Mutating a nanobody against a TonB C-terminal domain-containing protein

The target was a TonB C-terminal domain-containing protein from Cytophagales.

Target sequence: MTLKNYLPYLVLFLAFTFTAQQAIGQERIYKMAQNPPKPKRGLEAFHEHVTQNVQKYKSGARGNVFVQFVVEKDGKLSNIKVLKGVGNTNKAVIKALETAPRWLPGKQNGRPVRVQKILAVKIG

Starting nanobody, numbered sequentially along the chain: EVQLVESGGGLVQPGRSLTLSCAASGFTFSGNFNGWYRQAPGKQRELVAAILFKAISYADSVKGRFTISRDNAKNSIYLQMNSLRPEDTALYYCAAFDSSKAVWYWGQGTQVTVSS

A model of the two together, with the target as the first chain:
Amino acid sequence: MTLKNYLPYLVLFLAFTFTAQQAIGQERIYKMAQNPPKPKRGLEAFHEHVTQNVQKYKSGARGNVFVQFVVEKDGKLSNIKVLKGVGNTNKAVIKALETAPRWLPGKQNGRPVRVQKILAVKIG
Amino acid sequence: EVQLVESGGGLVQPGRSLTLSCAASGFTFSGNFNGWYRQAPGKQRELVAAILFKAISYADSVKGRFTISRDNAKNSIYLQMNSLRPEDTALYYCAAFDSSKAVWYWGQGTQVTVSS
Repeated sequence: MTLKNYLPYLVLFLAFTFTAQQAIGQERIYKMAQNPPKPKRGLEAFHEHVTQNVQKYKSGARGNVFVQFVVEKDGKLSNIKVLKGVGNTNKAVIKALETAPRWLPGKQNGRPVRVQKILAVKIG
Repeated sequence: EVQLVESGGGLVQPGRSLTLSCAASGFTFSGNFNGWYRQAPGKQRELVAAILFKAISYADSVKGRFTISRDNAKNSIYLQMNSLRPEDTALYYCAAFDSSKAVWYWGQGTQVTVSS
């Protein structure tokens, strides 16, 4: 086989290895990112969104909710765990995070990455 | 290396008080989620008290009796436990989430036993 006959296979091999490396990297949850994720419309708008959803479910709910989640590479929130909720409202908190406007994802070396966060949200 | 070290546990009679302490080394409590957890034999571990910045919350079973606090100068958190009941008997753990590294740290636990 001549060098010309190997070029298509070299291109396919390089494309395959690049794709495999990308797939592996996409599954990691970063412990720390160079640029941390943040809500696109600011933390106040995020807190208001959560508060409105919780109080729509239970209008008298008050207190601090502590929530753990992953900010995905596309800015969606996933792996949502209520570490401490208020008045049996955990499902409403989870729904609020699932329906939140997308965050700006964290970045590592200019690339979006998955980042775990914990926040406190004051309800009421 | 990060270490969280609990102290202040012991055997006390119902109605009495204890103060638990947790000192951190290699890690700073301020600015991170801090919590006191407990686990009684045969039960699941539960969050008893939590603090993040000025936000504080308690389990319903301890509201009005327990108080979490943080001393930034000593890099320590505390759990003041008043009006102790037999159902407060458990191994109490100090825990924190380092937001900059996205990792949890846990202490070894300190035993609290409330019995006549």

All structures and binding outcomes described here were predicted by computation, and none was measured.

Trial 1 made the mutation Trp104Arg in the binder's CDR3 loop, and the predicted effect was negative. The tryptophan had hydrogen-bonded to target Gln68 and rested against target Leu83 and Ile118. With arginine, the model could not place the binder reliably. Arginine can donate hydrogen bonds too, but its charged, flexible side chain was probably a poor substitute for a broad ring beside these hydrophobic residues.

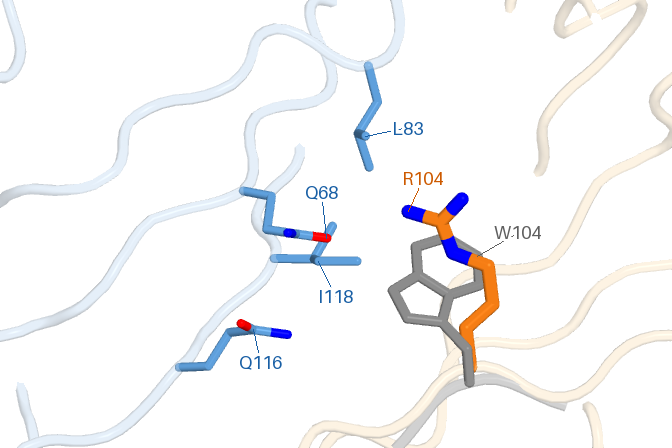
Trp104Arg is overlaid on the earlier pose near target Gln68, Leu83, Gln116 and Ile118, with the old side chain gray, the new one orange and target residues blue. The close-ups each come from a single predicted structure, whose polar contacts are dashed; the description keeps to bonds found in a majority of the models.

Trial 2, Val103Gln in CDR3, left predicted binding about the same. Neither side chain kept up contact with the target, which may explain why a polar residue could replace a nonpolar one. Binder Ala55 lost its contact with target Asn64 at no apparent cost. The starting design remained the running best.

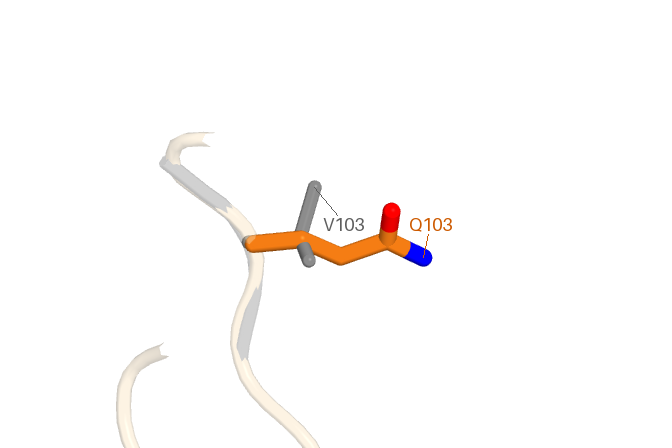
Val103Gln is shown with the old binder overlaid on the new pose and no target residue near enough to draw.

Trial 3 combined Ser57Asp+Ala102Ser, in CDR2 and CDR3, and by the model the variant was far more likely to bind. Binder Ser57 had touched target Phe66. Aspartate kept that contact and also reached target Lys84, bringing a negative charge near a positive one, although no salt bridge was seen. Binder Ala102 had shared a backbone-to-backbone hydrogen bond with target Lys31. Serine still lay against that lysine but bonded to the backbone of target Tyr30 instead. Either change could have supplied the gain, and neither was tested alone. Both were carried forward in the new running best.

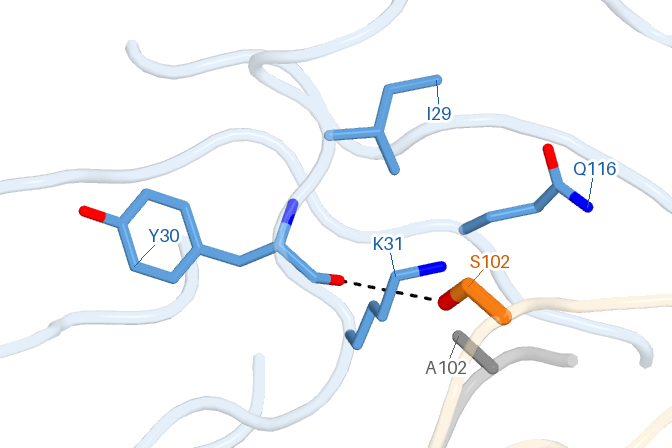
Ala102Ser is shown beside target Ile29, Tyr30, Lys31 and Gln116.

In trial 4, Lys101Trp in CDR3 was computed to be unfavorable. In the running best, binder Lys101 lay against target Lys31, and their backbones were hydrogen-bonded. Tryptophan preserved both interactions and added contact with target Met32, so the contacts did not explain the decline. Touching more of the target was not enough to improve the design.

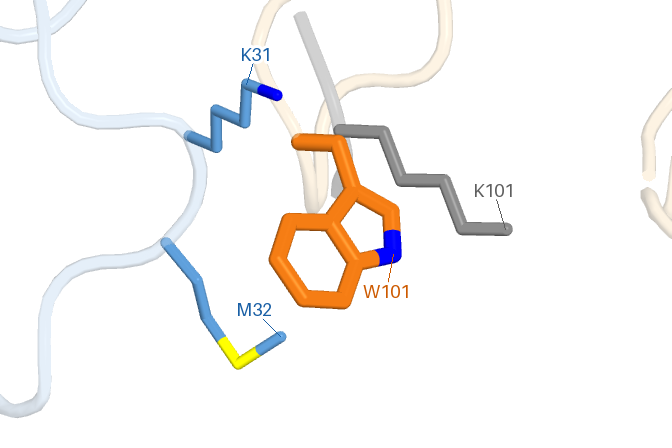
Lys101Trp is shown beside target Lys31 and Met32.

Trial 5 introduced Tyr58Arg in CDR2, which made the design less likely to bind, by the model. Tyrosine had only grazed target Lys84, and arginine held no lasting contact. Elsewhere, binder Phe33 exchanged target Ile118 for Lys84, binder Phe97 moved from target Gln116 to Gln68 and Leu83, and binder Leu47 left target Leu83. A positive charge near the target lysine may have encouraged this rearrangement.

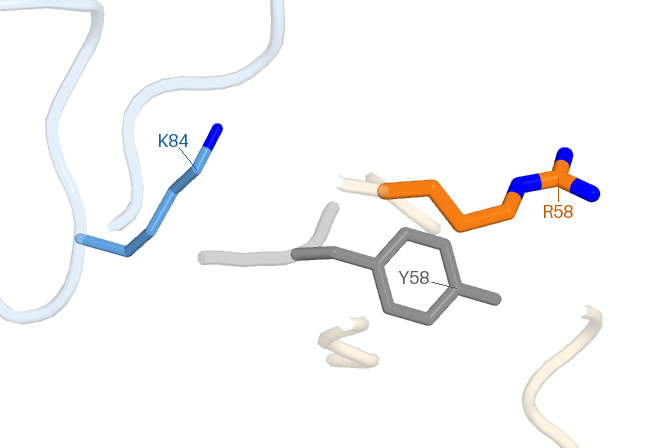
Tyr58Arg is shown with target Lys84.

Trial 6 tested Leu52Tyr in CDR2, with a strongly negative predicted effect. The leucine had nestled against target Phe66, Ile118 and Leu119, a hydrophobic patch on the target's strands. The variant yielded no dependable bound arrangement. A plausible reading is that the longer, rigid ring could not fit where the branched leucine had.

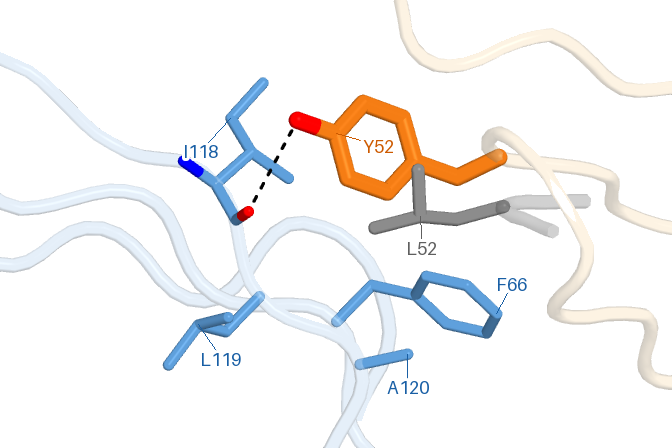
Leu52Tyr is shown among target Phe66, Ile118, Leu119 and Ala120.

Trial 7, Ile56Thr+Phe97Tyr in CDR2 and CDR3, was computed to be unfavorable. Binder residue 56 kept its backbone hydrogen bond to target Asn64. Binder Phe97 had lain against target Gln116 and Ile118, whereas tyrosine touched target Gln68 and hydrogen-bonded to it. Meanwhile, binder Trp104 lost its own bond to that glutamine, so one hydrogen bond had effectively replaced another. The backbone of binder Ser99 gained a bond to target Gln116, but binder Phe33 shifted from target Ile118 to Lys84 and binder Leu47 lost target Leu83. This trial alone could not assign the decline to either mutation.

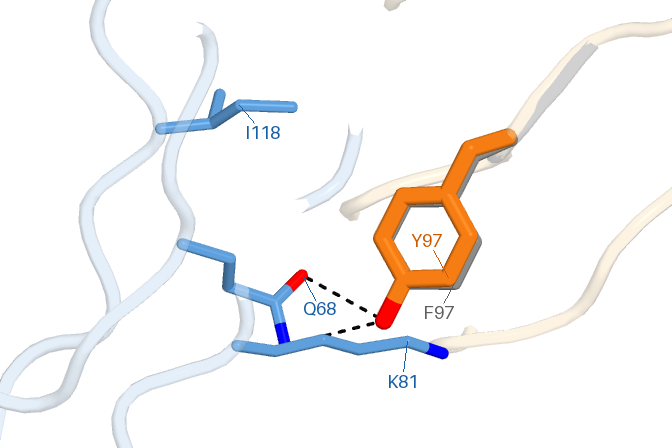
Phe97Tyr is shown near target Gln68, Lys81 and Ile118, with the old binder overlaid on the new pose.

In trial 8, Ala50Ile in CDR2 left the design far less likely to bind, by the model. The alanine's methyl group had sat against target Phe66, and with isoleucine the binder's placement became uncertain. Although isoleucine is chemically suited to an aromatic neighbor, there was probably too little room for it. A small residue at an interface does not necessarily mark a cavity that can be filled.

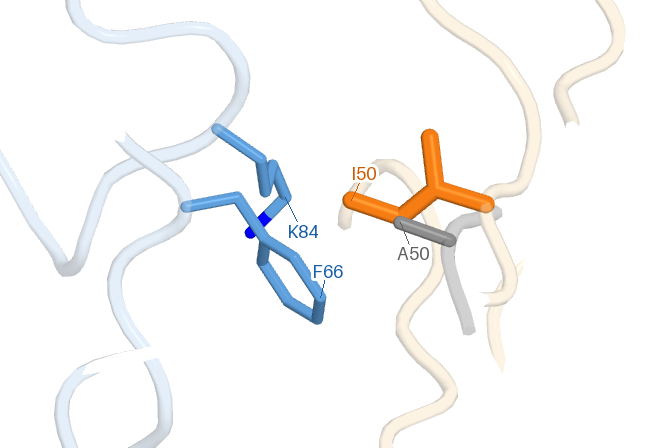
Ala50Ile is shown beside target Phe66 and Lys84.

Trial 9 made the CDR2 mutation Asp57Glu, and its predicted effect was negative. Glutamate retained the aspartate's contacts with target Phe66 and Lys84, and it also touched target Asn64 and hydrogen-bonded to its backbone. However, the binder's framework residue Leu47 lost contact with target Leu83. Since the charge was unchanged, the extra length and flexibility may have cost more than the new interactions returned.

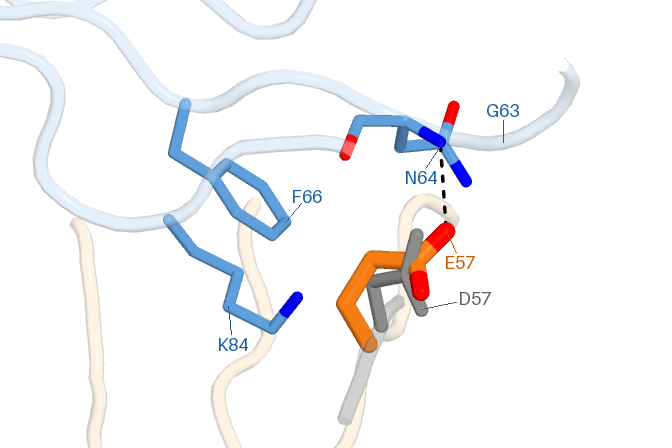
Asp57Glu is shown with target Gly63, Asn64, Phe66 and Lys84.

Trial 10 joined Phe33Ile+Ser99Tyr, in CDR1 and CDR3, and the pair was computed to be highly unfavorable. Binder Phe33 had spanned target Phe66, Leu83 and Ile118, while binder Ser99 had only brushed target Lys31. The model found no convincing way to seat the variant. Loss of the central aromatic ring was a plausible cause, but the added bulk at position 99 could also have contributed.

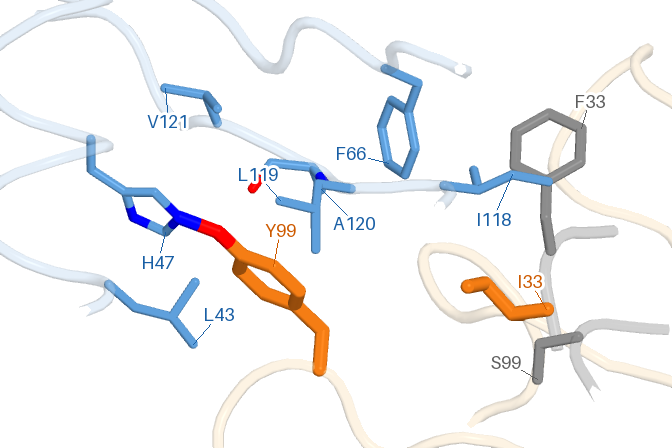
Phe33Ile+Ser99Tyr is shown with target residues including Leu43, His47, Phe66 and Ile118.

For trial 11, Phe33Thr in CDR1, the predicted effect was strongly negative. Once the ring that had covered target Phe66, Leu83 and Ile118 was gone, the complex could no longer be modelled with confidence. Here a change at binder position 33 was sufficient by itself. Small, polar threonine presumably could neither reach across this hydrophobic surface nor match its chemistry.

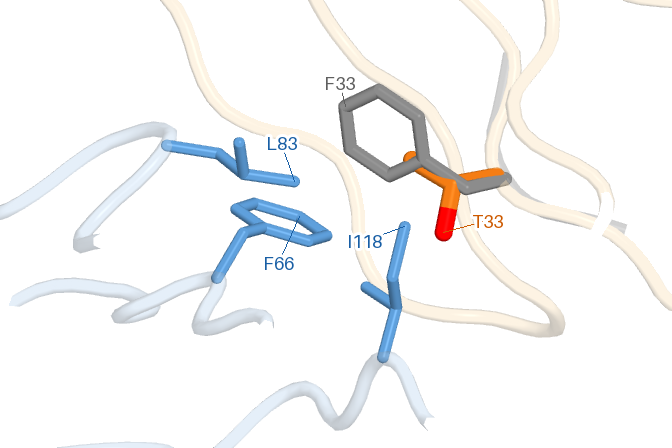
Phe33Thr is overlaid on the earlier pose beside target Phe66, Leu83 and Ile118.

Trial 12 placed Leu52Phe in CDR2, and the model rated binding far less likely. Leucine's fit against target Phe66, Ile118 and Leu119 gave way to a poorly defined complex, as it had with tyrosine. Because phenylalanine lacks a hydroxyl, polarity alone could not account for both results. The size and flat shape of the ring were the likelier problem.

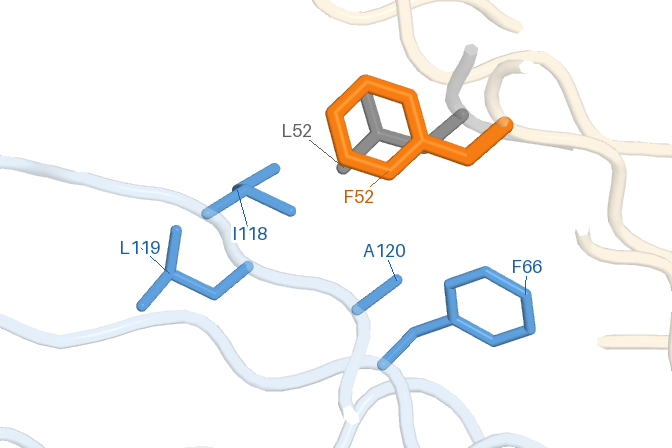
Leu52Phe is shown among target Phe66, Ile118, Leu119 and Ala120.

In trial 13, the CDR2 mutation Ile56Thr by itself was computed to be highly unfavorable. Its backbone hydrogen bond to target Asn64 survived, so the local contact offered no explanation. Farther away, binder Phe33, Leu47 and Phe97 changed contacts just as in trial 5, suggesting that isoleucine helped indirectly to hold the binder in position. Trial 7 had included the same mutation on the same running best with a smaller decline. Phe97Tyr may therefore have offset some of the harm, though its effect alone remained unknown.

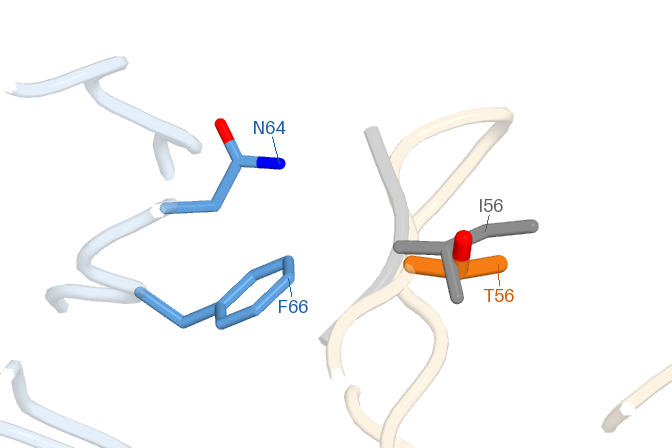
Ile56Thr is shown beside target Asn64 and Phe66.

Trial 14, Tyr58Asp in CDR2, had a large negative predicted effect. Like tyrosine, aspartate made only glancing contact with target Lys84, despite its complementary charge. Binder Ser102 gained a hydrogen bond to target Gln116, but binder Trp104 lost both its bond to target Gln68 and its contact with target Ile118, and binder Leu47 left target Leu83. With either charge now disfavored at position 58, repulsion alone was an inadequate explanation. The tyrosine may instead have supported the shape of the binding surface.

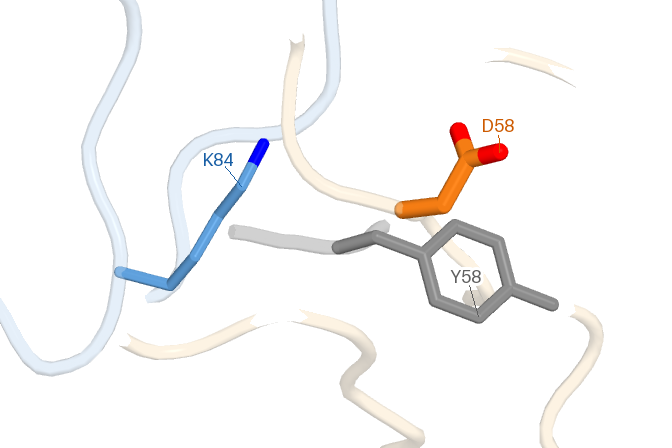
Tyr58Asp is shown with target Lys84.

Trial 15 introduced Ile51Val+Lys101Asp, in CDR2 and CDR3, giving a design far less likely to bind, by the model. Binder residue 51 only skimmed target Phe66 before and after. Aspartate at binder position 101 lost both the backbone hydrogen bond and the packing with target Lys31. In addition, binder Leu47 parted from target Leu83, binder Asp57 parted from target Lys84, and binder Trp104 lost its bond to target Gln68. The local losses pointed toward Lys101Asp, but an effect of Ile51Val on the binder's own structure could not be excluded.

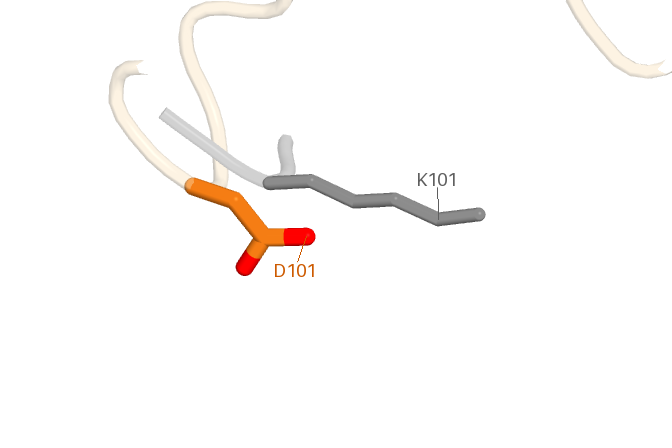
Lys101Asp is shown with the old binder overlaid on the new pose and no target residue near enough to draw.

Trial 16 made Ser99Glu in CDR3, which was computed to be favorable. Where serine had merely brushed target Lys31, glutamate formed a salt bridge with target Lys117. Its length and negative charge probably let a little-used position reach a partner beside the hydrophobic patch. This variant became the running best, with Glu99 joining Asp57 and Ser102.

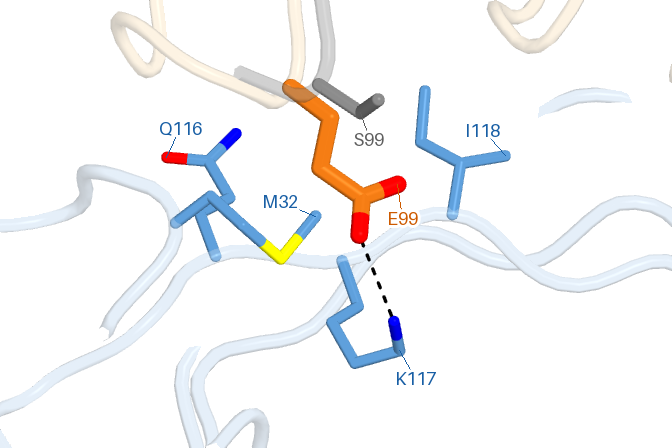
Ser99Glu is shown near target Met32, Gln116, Lys117 and Ile118.

Trial 17 tested Tyr58Trp in CDR2, and the predicted effect was negative. In the new running best, the backbone of binder Tyr58 hydrogen-bonded to target Lys84. Tryptophan kept this bond, leaving the decline unexplained by the contacts. Even another aromatic residue did not match tyrosine here, and the mutation was not kept.

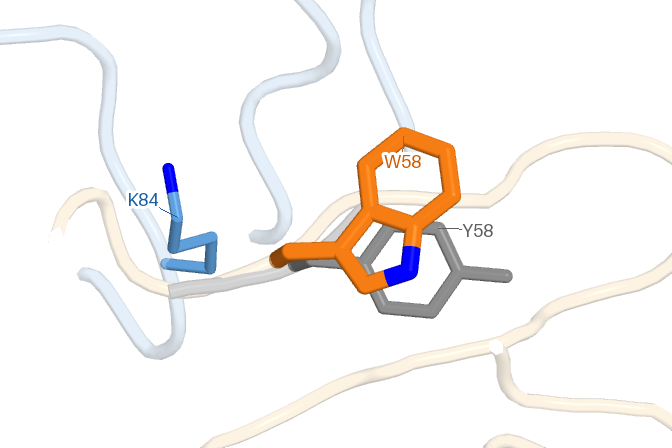
Tyr58Trp is shown with target Lys84.

The best design overall came from trial 16 and carried Ser57Asp+Ser99Glu+Ala102Ser. By the model it was far more likely to bind than the starting nanobody, although confidence in its predicted interface was only moderate.

Final sequence: EVQLVESGGGLVQPGRSLTLSCAASGFTFSGNFNGWYRQAPGKQRELVAAILFKAIDYADSVKGRFTISRDNAKNSIYLQMNSLRPEDTALYYCAAFDESKSVWYWGQGTQVTVSS

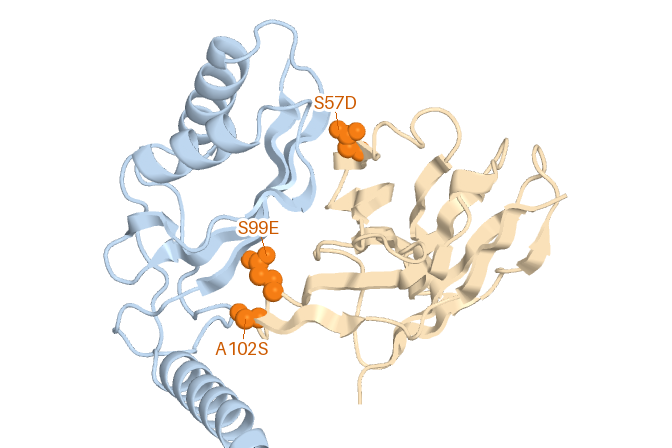
The whole final complex is shown with the target pale blue, the binder pale orange and the side chains changed by Ser57Asp+Ser99Glu+Ala102Ser as orange spheres.

Taken together, the predictions favored a binder that fitted closely over target Phe66, Leu83, Ile118 and Leu119. On the binder, this meant an aromatic Phe33, a small Ala50, a branched aliphatic Leu52, and a Trp104 that combined hydrophobic contact with a hydrogen bond to target Gln68. Binder Leu47, Ala55 and Phe97 completed the nonpolar surface. Binder Ile56 and Tyr58 bonded to target Asn64 and Lys84 through their backbones, yet their side chains were preferred to every replacement tried.

Around that core, the predictions favored acidic side chains that could reach target lysines. Binder Glu99 paired with target Lys117, while binder Asp57, preferred to the longer glutamate, lay against target Lys84 and in the final complex bonded to the backbone of target Asn64. The benefit of Asp57 was never separated from that of Ser102, although the serine was not among the final design's steady contacts. The changes to avoid, by the model, were added bulk at binder positions 50 and 52, loss of the rings at 33 and 104, threonine at 56, and replacement of Tyr58 or Lys101. New contacts generally did not improve predicted binding when established ones were lost in exchange.